Designing a minibinder for glycine cleavage system H protein

The target is the lipoyl-binding domain of glycine cleavage system H protein from Bacteroides thetaiotaomicron.

Target sequence: IAYVGITDYAQEQLGDIVFVDIPTVGETLEAGETFGTIEVVKTISDLFLPLAGEILEQNEALEENPELVNKDPYGEGWLIKMK

Starting binder: GNYYDEGRPVVSNQYIIFEDEDELVVSDNDVLEFFRRDKRIRRLISISLEEVRGRTVIIFDFKSAGLSPSERRNIMVESTTKFVDFIEEKARNR

Structure prediction before any mutation:
Amino acid sequence: IAYVGITDYAQEQLGDIVFVDIPTVGETLEAGETFGTIEVVKTISDLFLPLAGEILEQNEALEENPELVNKDPYGEGWLIKMK
Amino acid sequence: GNYYDEGRPVVSNQYIIFEDEDELVVSDNDVLEFFRRDKRIRRLISISLEEVRGRTVIIFDFKSAGLSPSERRNIMVESTTKFVDFIEEKARNR
Repeated sequence: IAYVGITDYAQEQLGDIVFVDIPTVGETLEAGETFGTIEVVKTISDLFLPLAGEILEQNEALEENPELVNKDPYGEGWLIKMK
Repeated sequence: GNYYDEGRPVVSNQYIIFEDEDELVVSDNDVLEFFRRDKRIRRLISISLEEVRGRTVIIFDFKSAGLSPSERRNIMVESTTKFVDFIEEKARNR
């Protein structure tokens, strides 16, 4: 079981995150495939899967509180849980 | 950074947190040993460990700028895959 998120540096470079879209929950993907997107005020960024595996869950807290990615990237701001 | 390949920025700096099972203990010494074995990755990627809420967070960041989004994705995937394989191998041998 692994959690994947973006680093504190990455969230600073992106800016205020307004939406996280993980349409791949339940799918098995290869390393390097796009598993989702992060939307900031002016652009949308792709998220690459760092390891091959099954996307088990997305972080549902980000639906109402996407700013957790900015405020607590290594804690409550995780993006997906995978195996 | 270098975000505009294919008309969309790509998030290039990611982290992985493994849930604590007795098999996956990672230390700074493991990072150093990994880099002794793969000096090409050492030049391209930094691997850092932080403790957050009792879990070890493995942080993979790029050391160099100027790579295309495709190159950054490939190097990140290679680095994460190789480091995780290394750590899992060490856990099996402990």

All structures here, and the direction of every change in binding, are computed predictions that no measurement has confirmed.

1. We begin with Val11Ala + Arg53Lys + Arg73Met. The binder's loop residue Val11 sits against target Ile6, Leu14 and Leu47, Arg53 forms a salt bridge with target Asp72, and helical Arg73 meets target Gly32 and Phe48. Predicted affinity decreases, so the starting design remains our template. No reliable pose emerges, but alanine may be too small for that hydrophobic patch.

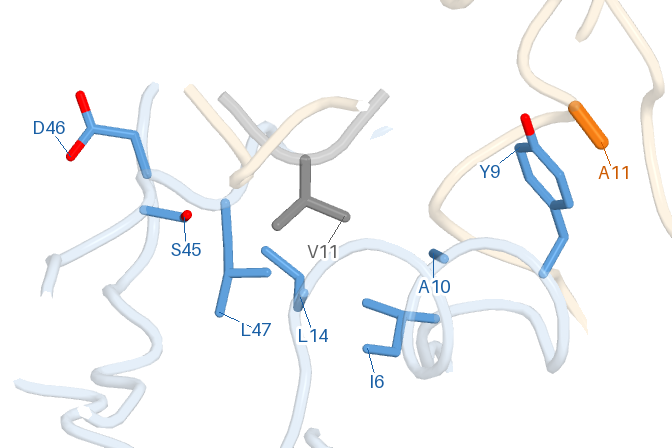
Val11Ala overlaid on the template's pose, with the old side chain in gray, the new one in orange, and target residues including Ile6, Leu14 and Leu47 in blue. Only one of the repeated predictions is pictured each time, with dashes for its possible hydrogen bonds; a bond that most other predictions lack is treated as absent in the text.

2. Next comes Gln14Phe + Tyr15Ser + Phe60Leu. In the binder's first strand, Gln14 hydrogen-bonds to the backbone of target Phe48, and Tyr15 covers target Val4, Gly5, Ile6, Pro73 and Tyr74. Binder Phe60 grazes target Thr7. The predicted gain is large, and this becomes the template. Binder Phe14 now lies against target Phe48 and Pro50, Ser15 keeps the backbone bond to target Gly5, and binder Asp61 gains a hydrogen bond to target Thr7. The new aromatic packing plausibly helps, though no swap is isolated.

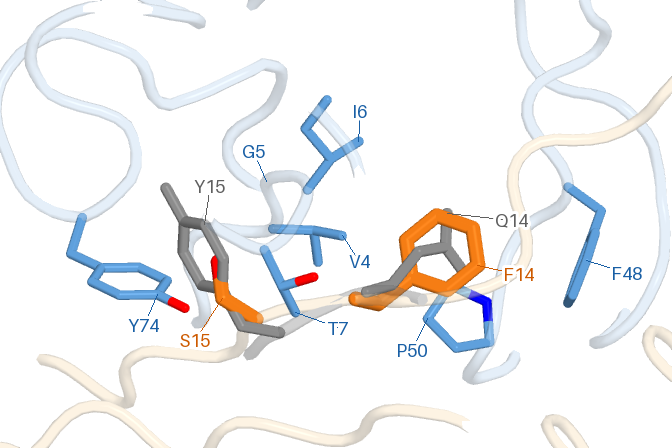
Tyr15Ser and Gln14Phe beside target Gly5, Phe48, Pro50 and Tyr74.

3. Phe18Leu + Glu50Val + Arg55Glu changes strand residues that respectively touch target Ala2, Tyr74 and, faintly, Tyr3. The variant ranks better and is carried forward. The new residues make little or no contact, while binder Ile16 reaches target Val4. Perhaps the strand settles more comfortably, but the contacts offer no clear explanation.

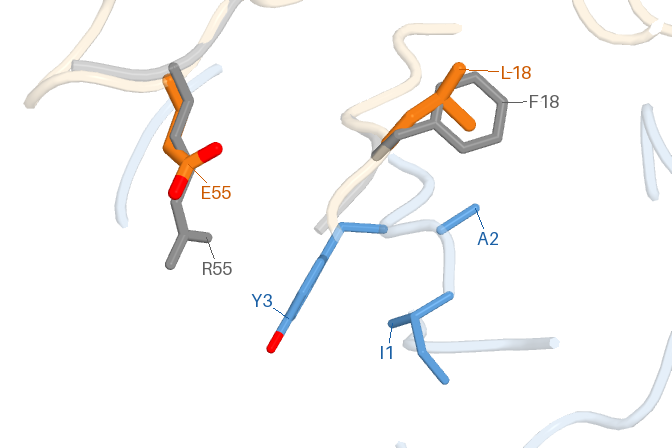
Phe18Leu and Arg55Glu near target Ile1, Ala2 and Tyr3.

4. Now consider Asn13Ser + Glu19Asp, both in loops. Binder Asn13 shares a backbone hydrogen bond with target Thr7, and Glu19 bonds to target Ile1 while leaning on Tyr3 of the same chain. Predicted affinity decreases sharply. Binder Asp19 keeps its partners, but Ser13 loses the backbone bond, and binder Asp61 and Ile16 release target Thr7 and Val4, respectively. The strand pairing may have loosened.

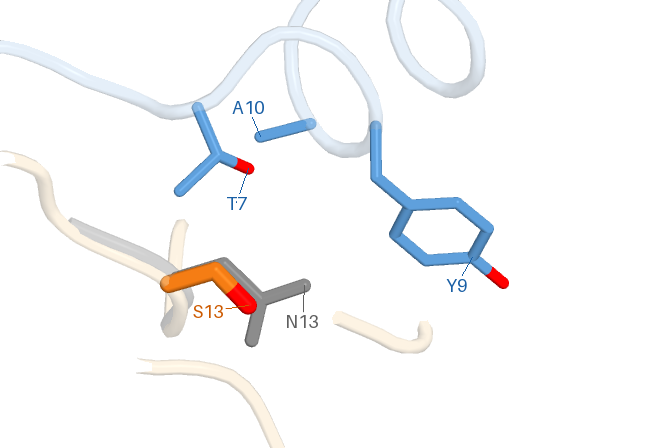
Asn13Ser with target Thr7, Tyr9 and Ala10.

5. In Val10Leu + Phe62Met + Glu88Arg, the loop valine only brushes target Asp46 and Phe48, and the other two have no lasting contact. The predicted effect is positive, giving us a new template. Binder Leu10 rests against target Asp46 and Phe48, Arg88 skims target Ile1, and Met62 stays clear. Binder Ile16 also trades target Val4 for Leu51. Leucine's longer reach is a reasonable, unproven explanation.

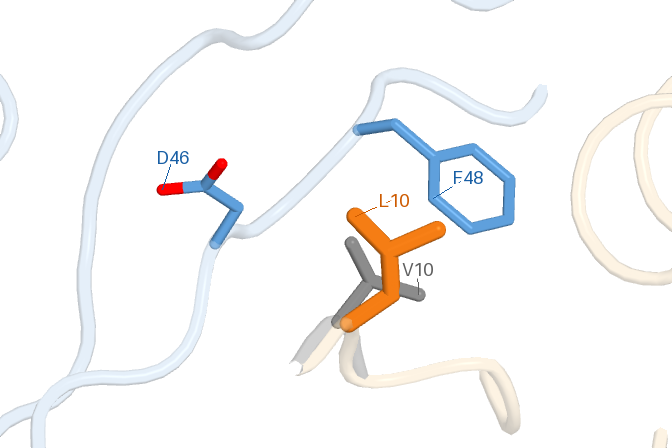
Val10Leu beside target Asp46 and Phe48.

6. Take Leu18Phe + Asp61Glu + Thr80Val. Binder Leu18 grazes target Ile1 and Ala2, Asp61 in the third strand hydrogen-bonds to target Thr7, and helical Thr80 rests on target Pro50 and Leu51. This variant ranks far worse and cannot be placed with confidence. Valine resembles threonine in shape, so the missing hydroxyl is one suspect.

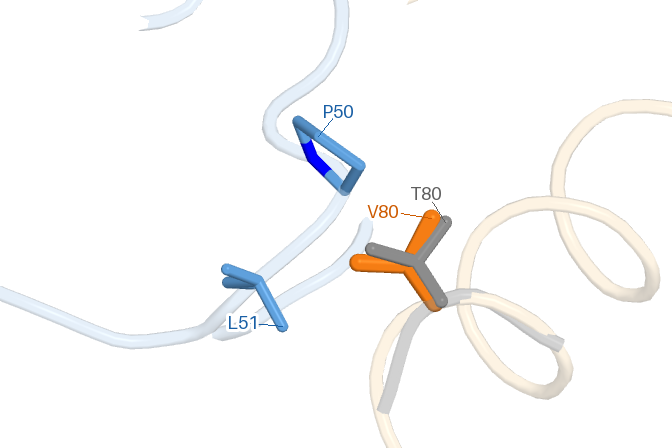
Thr80Val superimposed on the template's pose, by target Pro50 and Leu51.

7. Asn13Ser + Glu19Asp + Leu60Phe revisits an earlier pair. In this template, the old residues respectively touch target Thr7, target Ile1 and Tyr3, and Thr7 again, lightly. Predicted affinity is essentially unchanged, and we keep the template. Binder Ser13 still meets target Thr7, and Asp19 holds target Ile1 alone. Why the contrast with variant 4? Binder Asn13 already lacks its backbone bond here, so there may be less to lose, or Leu60Phe may compensate.

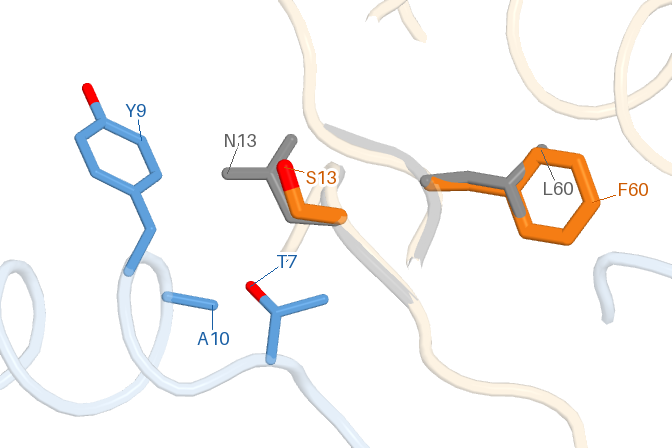
Asn13Ser and Leu60Phe near target Thr7, Tyr9 and Ala10.

8. We turn to Val11His + Ser15Trp + Arg53Tyr. Binder Val11 occupies its hydrophobic patch, Ser15 meets target Gly5 and Tyr74, and Arg53 skims the target loop around Asp72. The result is a large predicted loss. Tryptophan makes broad contact, reaching target Trp78, but histidine leaves the patch for target Tyr9 and loses the backbone bond to target Asp46. Binder Arg8 loses its salt bridge there too. Extra aromatic contact apparently cannot make up for a dislodged loop.

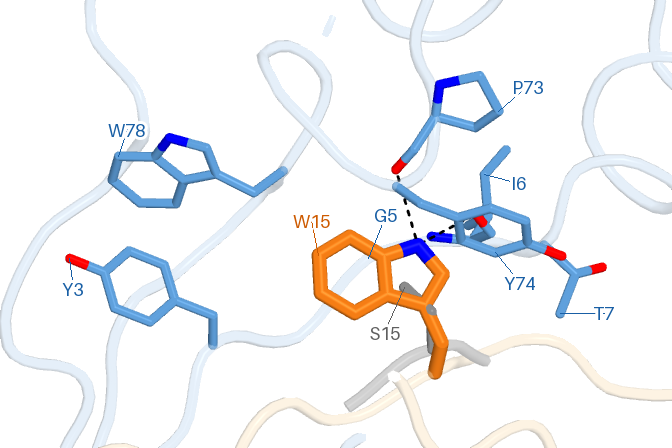
Ser15Trp among target Tyr3, Ile6, Pro73, Tyr74 and Trp78.

9. With Phe14Gln + Ser15Tyr + Asp61Glu, we change the ring on target Phe48 and Pro50, the serine at target Gly5, and the partner of target Thr7. The variant ranks about the same and is not adopted. Glutamine bonds to the backbone of target Phe48, tyrosine reaches target Ile6 and Pro73, and glutamate preserves the bond to target Thr7. A gain from tyrosine could be offsetting the removal of phenylalanine.

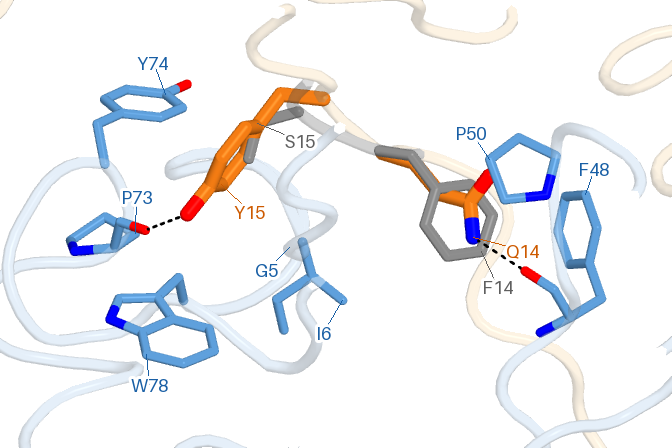
Ser15Tyr and Phe14Gln with target Ile6, Phe48, Pro50, Pro73 and Tyr74.

10. Next is Pro9Val + Asp61Glu + Thr81Leu. The binder's loop residue Pro9 pairs its backbone with target Asp46, Asp61 bonds to target Thr7, and helical Thr81 brushes target Pro50 and Leu51. These swaps are predicted to impair binding severely, and no dependable pose results. Since Asp61Glu is tolerated in variant 9, suspicion leans toward an altered loop shape or crowding by leucine.

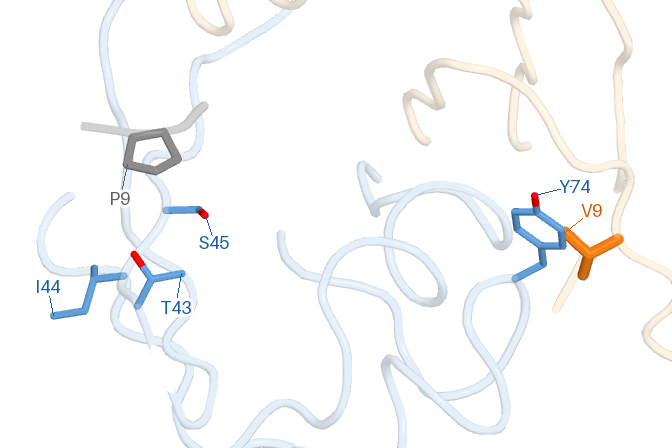
Pro9Val laid over the template's pose, near target Thr43, Ile44 and Ser45.

11. Val11Asn + Val77Thr + Thr80Val alters the valine on target Ile6, Leu14 and Leu47, plus the helix face covering target Ala31, Phe48, Pro50 and Leu51. The predicted effect is strongly negative. The pose is uncertain, but burying polar groups where the two valines meet nonpolar surfaces is probably costly.

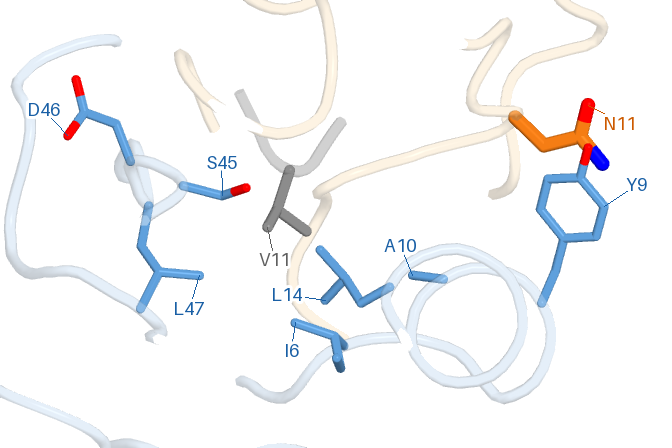
Val11Asn mapped onto the template's pose, among target Ile6, Leu14, Asp46 and Leu47.

12. Arg8Gln + Asp20Val replaces two charged loop residues. Binder Arg8 lies on target Ile44 and forms a salt bridge with target Asp46, while Asp20 hydrogen-bonds to the backbone of target Ile1. Predicted affinity decreases greatly. Neither replacement keeps steady contact, and binder Ile16 leaves target Leu51. Glutamine lacks the charge and valine the hydrogen-bonding side chain, so either could be responsible.

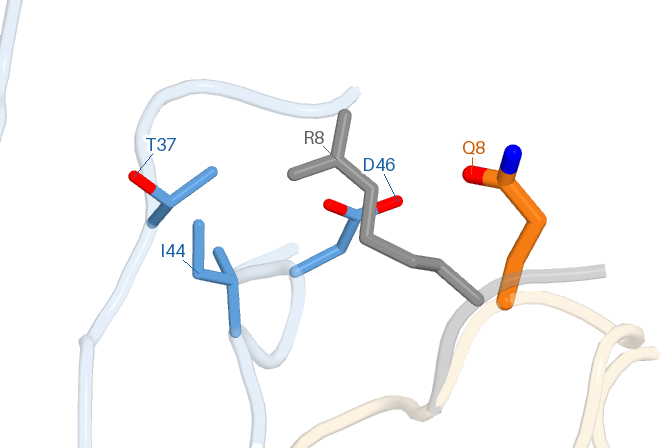
Arg8Gln with target Thr37, Ile44 and Asp46.

13. In Leu10Phe + Phe14His + Ser15Thr, the old leucine and phenylalanine share target Phe48, and the serine meets target Gly5 and Tyr74. The variant ranks much worse. Without a trustworthy pose we can only guess: a bulkier residue at binder position 10 and a more polar ring at 14 may spoil the fit around target Phe48.

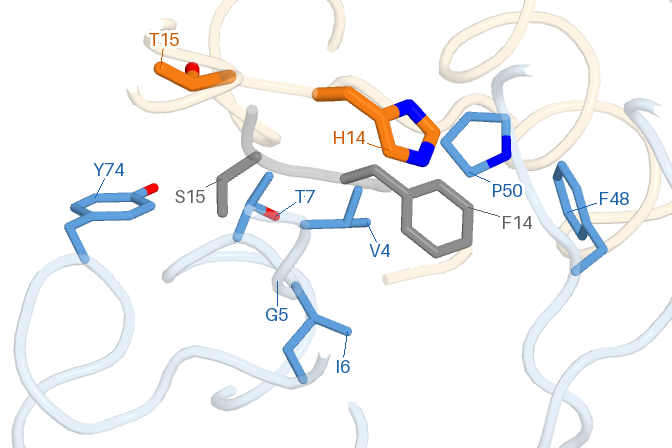
Ser15Thr and Phe14His overlaid on the template's pose, with target Gly5, Phe48, Pro50 and Tyr74.

14. Now we have Arg53Lys + Asp61Glu + Thr80Val. The arginine lightly touches target Asp72, Gly75 and Glu76, the aspartate bonds to target Thr7, and the threonine sits on target Pro50 and Leu51. A large predicted loss follows, with no settled pose, although each swap looks conservative. Thr80Val also appears in variants 6 and 11, which implicates it without isolating it.

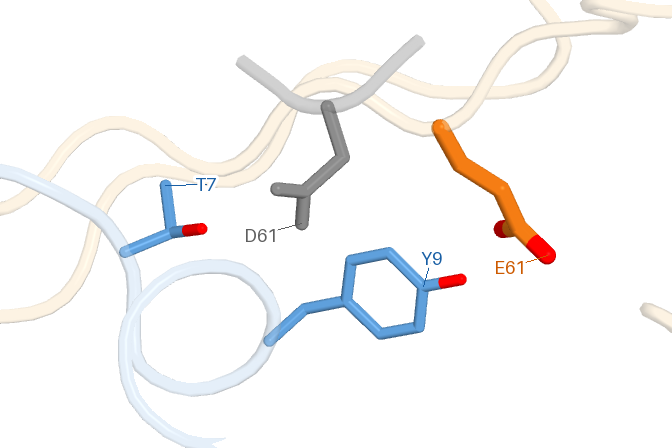
Asp61Glu superimposed on the template's pose, beside target Thr7 and Tyr9.

15. Pro9Asn + Ser15Tyr changes residues whose backbones bond to target Asp46 and Gly5, respectively. The pair is predicted to improve binding and enters the template. Both backbone bonds survive. Asparagine adds contact with target Ser45, while tyrosine spreads across target Val4 through Thr7, Pro73 and Tyr74, hydrogen-bonding to the proline's backbone. Binder Phe14 gains target Ile6 and Leu47, although binder Arg8 loses its packing. The neighboring rings may together cover the nonpolar surface more fully, but asparagine could contribute too.

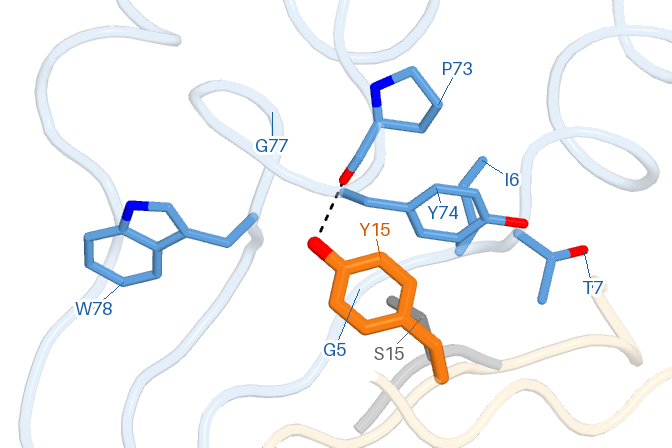
Ser15Tyr among target Gly5, Ile6, Thr7, Pro73 and Tyr74.

16. Val77Phe + Thr80Ile takes us to the binder's third helix, where the valine meets target Ala31 and Phe48 and the threonine meets target Pro50 and Leu51. Predicted affinity decreases steeply, and the model finds no convincing placement. This helix face may have little room for larger side chains.

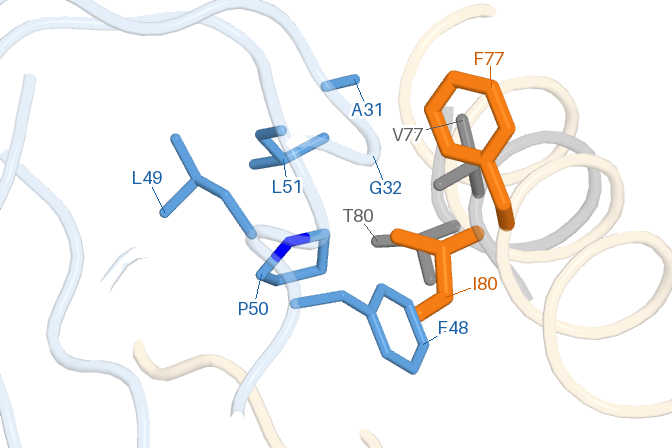
Val77Phe and Thr80Ile facing target Ala31, Phe48, Pro50 and Leu51.

17. Leu10Gln + Phe14Leu + Arg73Ala swaps residues that all lie against target Phe48. The predicted effect is heavily negative. Glutamine only grazes target Asp46, leucine misses target Leu47, and alanine gives up target Gly32. Elsewhere, binder Val11 loses target Leu14, and binder Asp61 loses target Thr7. Thinning this cluster seems to loosen its surroundings as well.

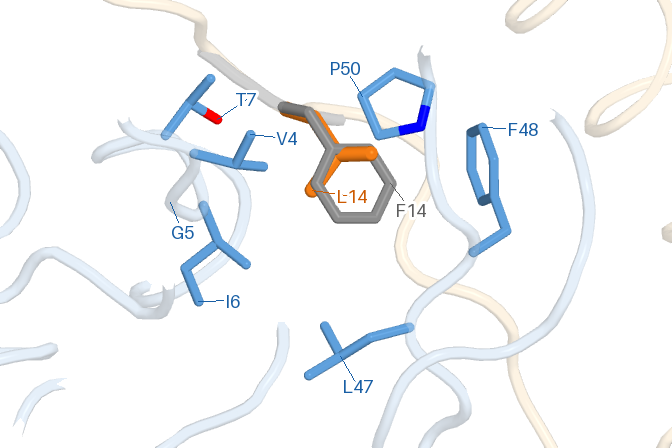
Phe14Leu beside target Ile6, Leu47, Phe48 and Pro50.

18. Consider Leu60Val + Asp61Thr + Arg73Ser. The leucine brushes target Thr7, the aspartate hydrogen-bonds to it, and the arginine lies along target Gly32 and Phe48. This variant ranks far worse. Its contacts cannot be read reliably, though serine probably falls short of the surface arginine covers, and threonine may not reproduce aspartate's bond.

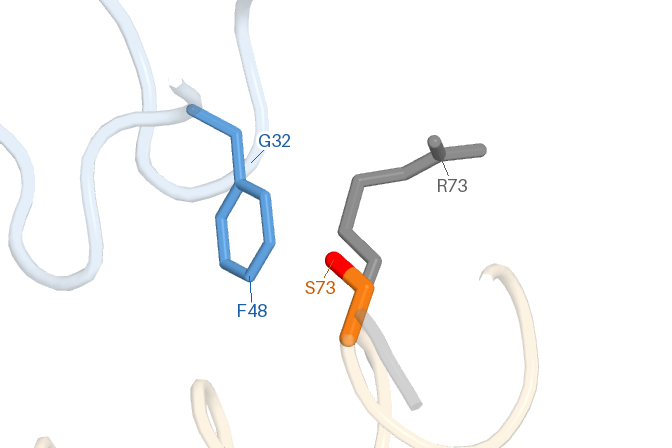
Arg73Ser laid over the template's pose, with target Gly32 and Phe48.

19. In Phe14Ile + Leu18Tyr + Arg53His, the phenylalanine spans target Ile6, Leu47, Phe48 and Pro50, while the other two make only glancing contact. The predicted loss is large, so the template stands. Isoleucine retains only target Pro50, tyrosine meets target Ala2, and histidine has no steady partner. Despite new binder contacts at target Ile44 and Asp46, a short branched side chain seems a poor substitute for the ring.

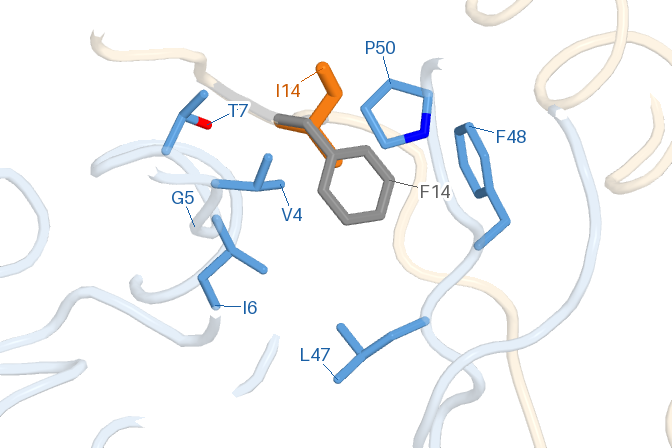
Phe14Ile with target Ile6, Leu47, Phe48 and Pro50.

The best design overall is variant 15, which ranks far better than the start and has a confidently predicted interface. It carries Pro9Asn + Val10Leu + Gln14Phe + Phe18Leu + Glu50Val + Arg55Glu + Phe60Leu + Phe62Met + Glu88Arg, with the binder's original Tyr15 restored.

Final binder: GNYYDEGRNLVSNFYIILEDEDELVVSDNDVLEFFRRDKRIRRLISISLVEVRGETVIILDMKSAGLSPSERRNIMVESTTKFVDFIREKARNR

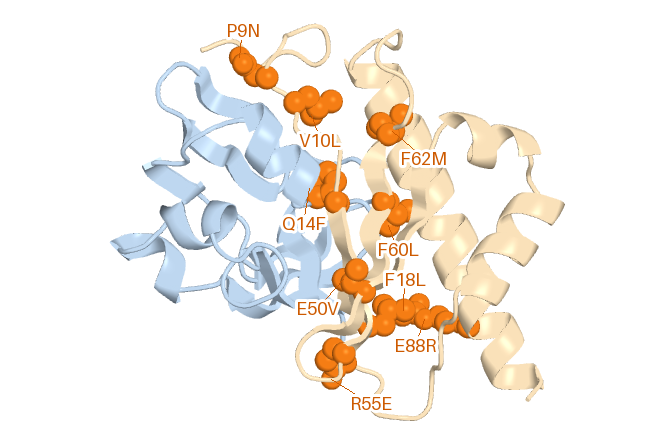
The whole final complex, with the target in pale blue, the binder in pale orange, and side chains that differ from the start as orange spheres.

So what does this target want? Because the swaps come in groups, preferences at single positions are inferences. The predictions favor a binder strand and flanking loops that pair their backbone with target Ile1, Tyr3, Gly5, Thr7 and Asp46. Along that stretch, they favor a compact hydrophobic valine at binder position 11 for target Ile6, Leu14 and Leu47, and leucine at 10 with phenylalanine at 14 around target Phe48. Tyrosine at binder position 15 suits target Pro73 and Tyr74, though serine is workable.

Around this core, the predictions favor an acidic side chain at binder position 61 for target Thr7, and the binder's nonpolar Val52, Val57 and Ile59 sit against target Tyr74. On the binder's helix, they favor a long arginine at 73, a small valine at 77 and threonine at 80. The changes to avoid, as far as the predictions show, are shrinking binder position 11 or making it polar, putting histidine or an aliphatic residue at 14, removing the charges at 8 and 20 together, enlarging 77, and replacing Arg73 or Thr80.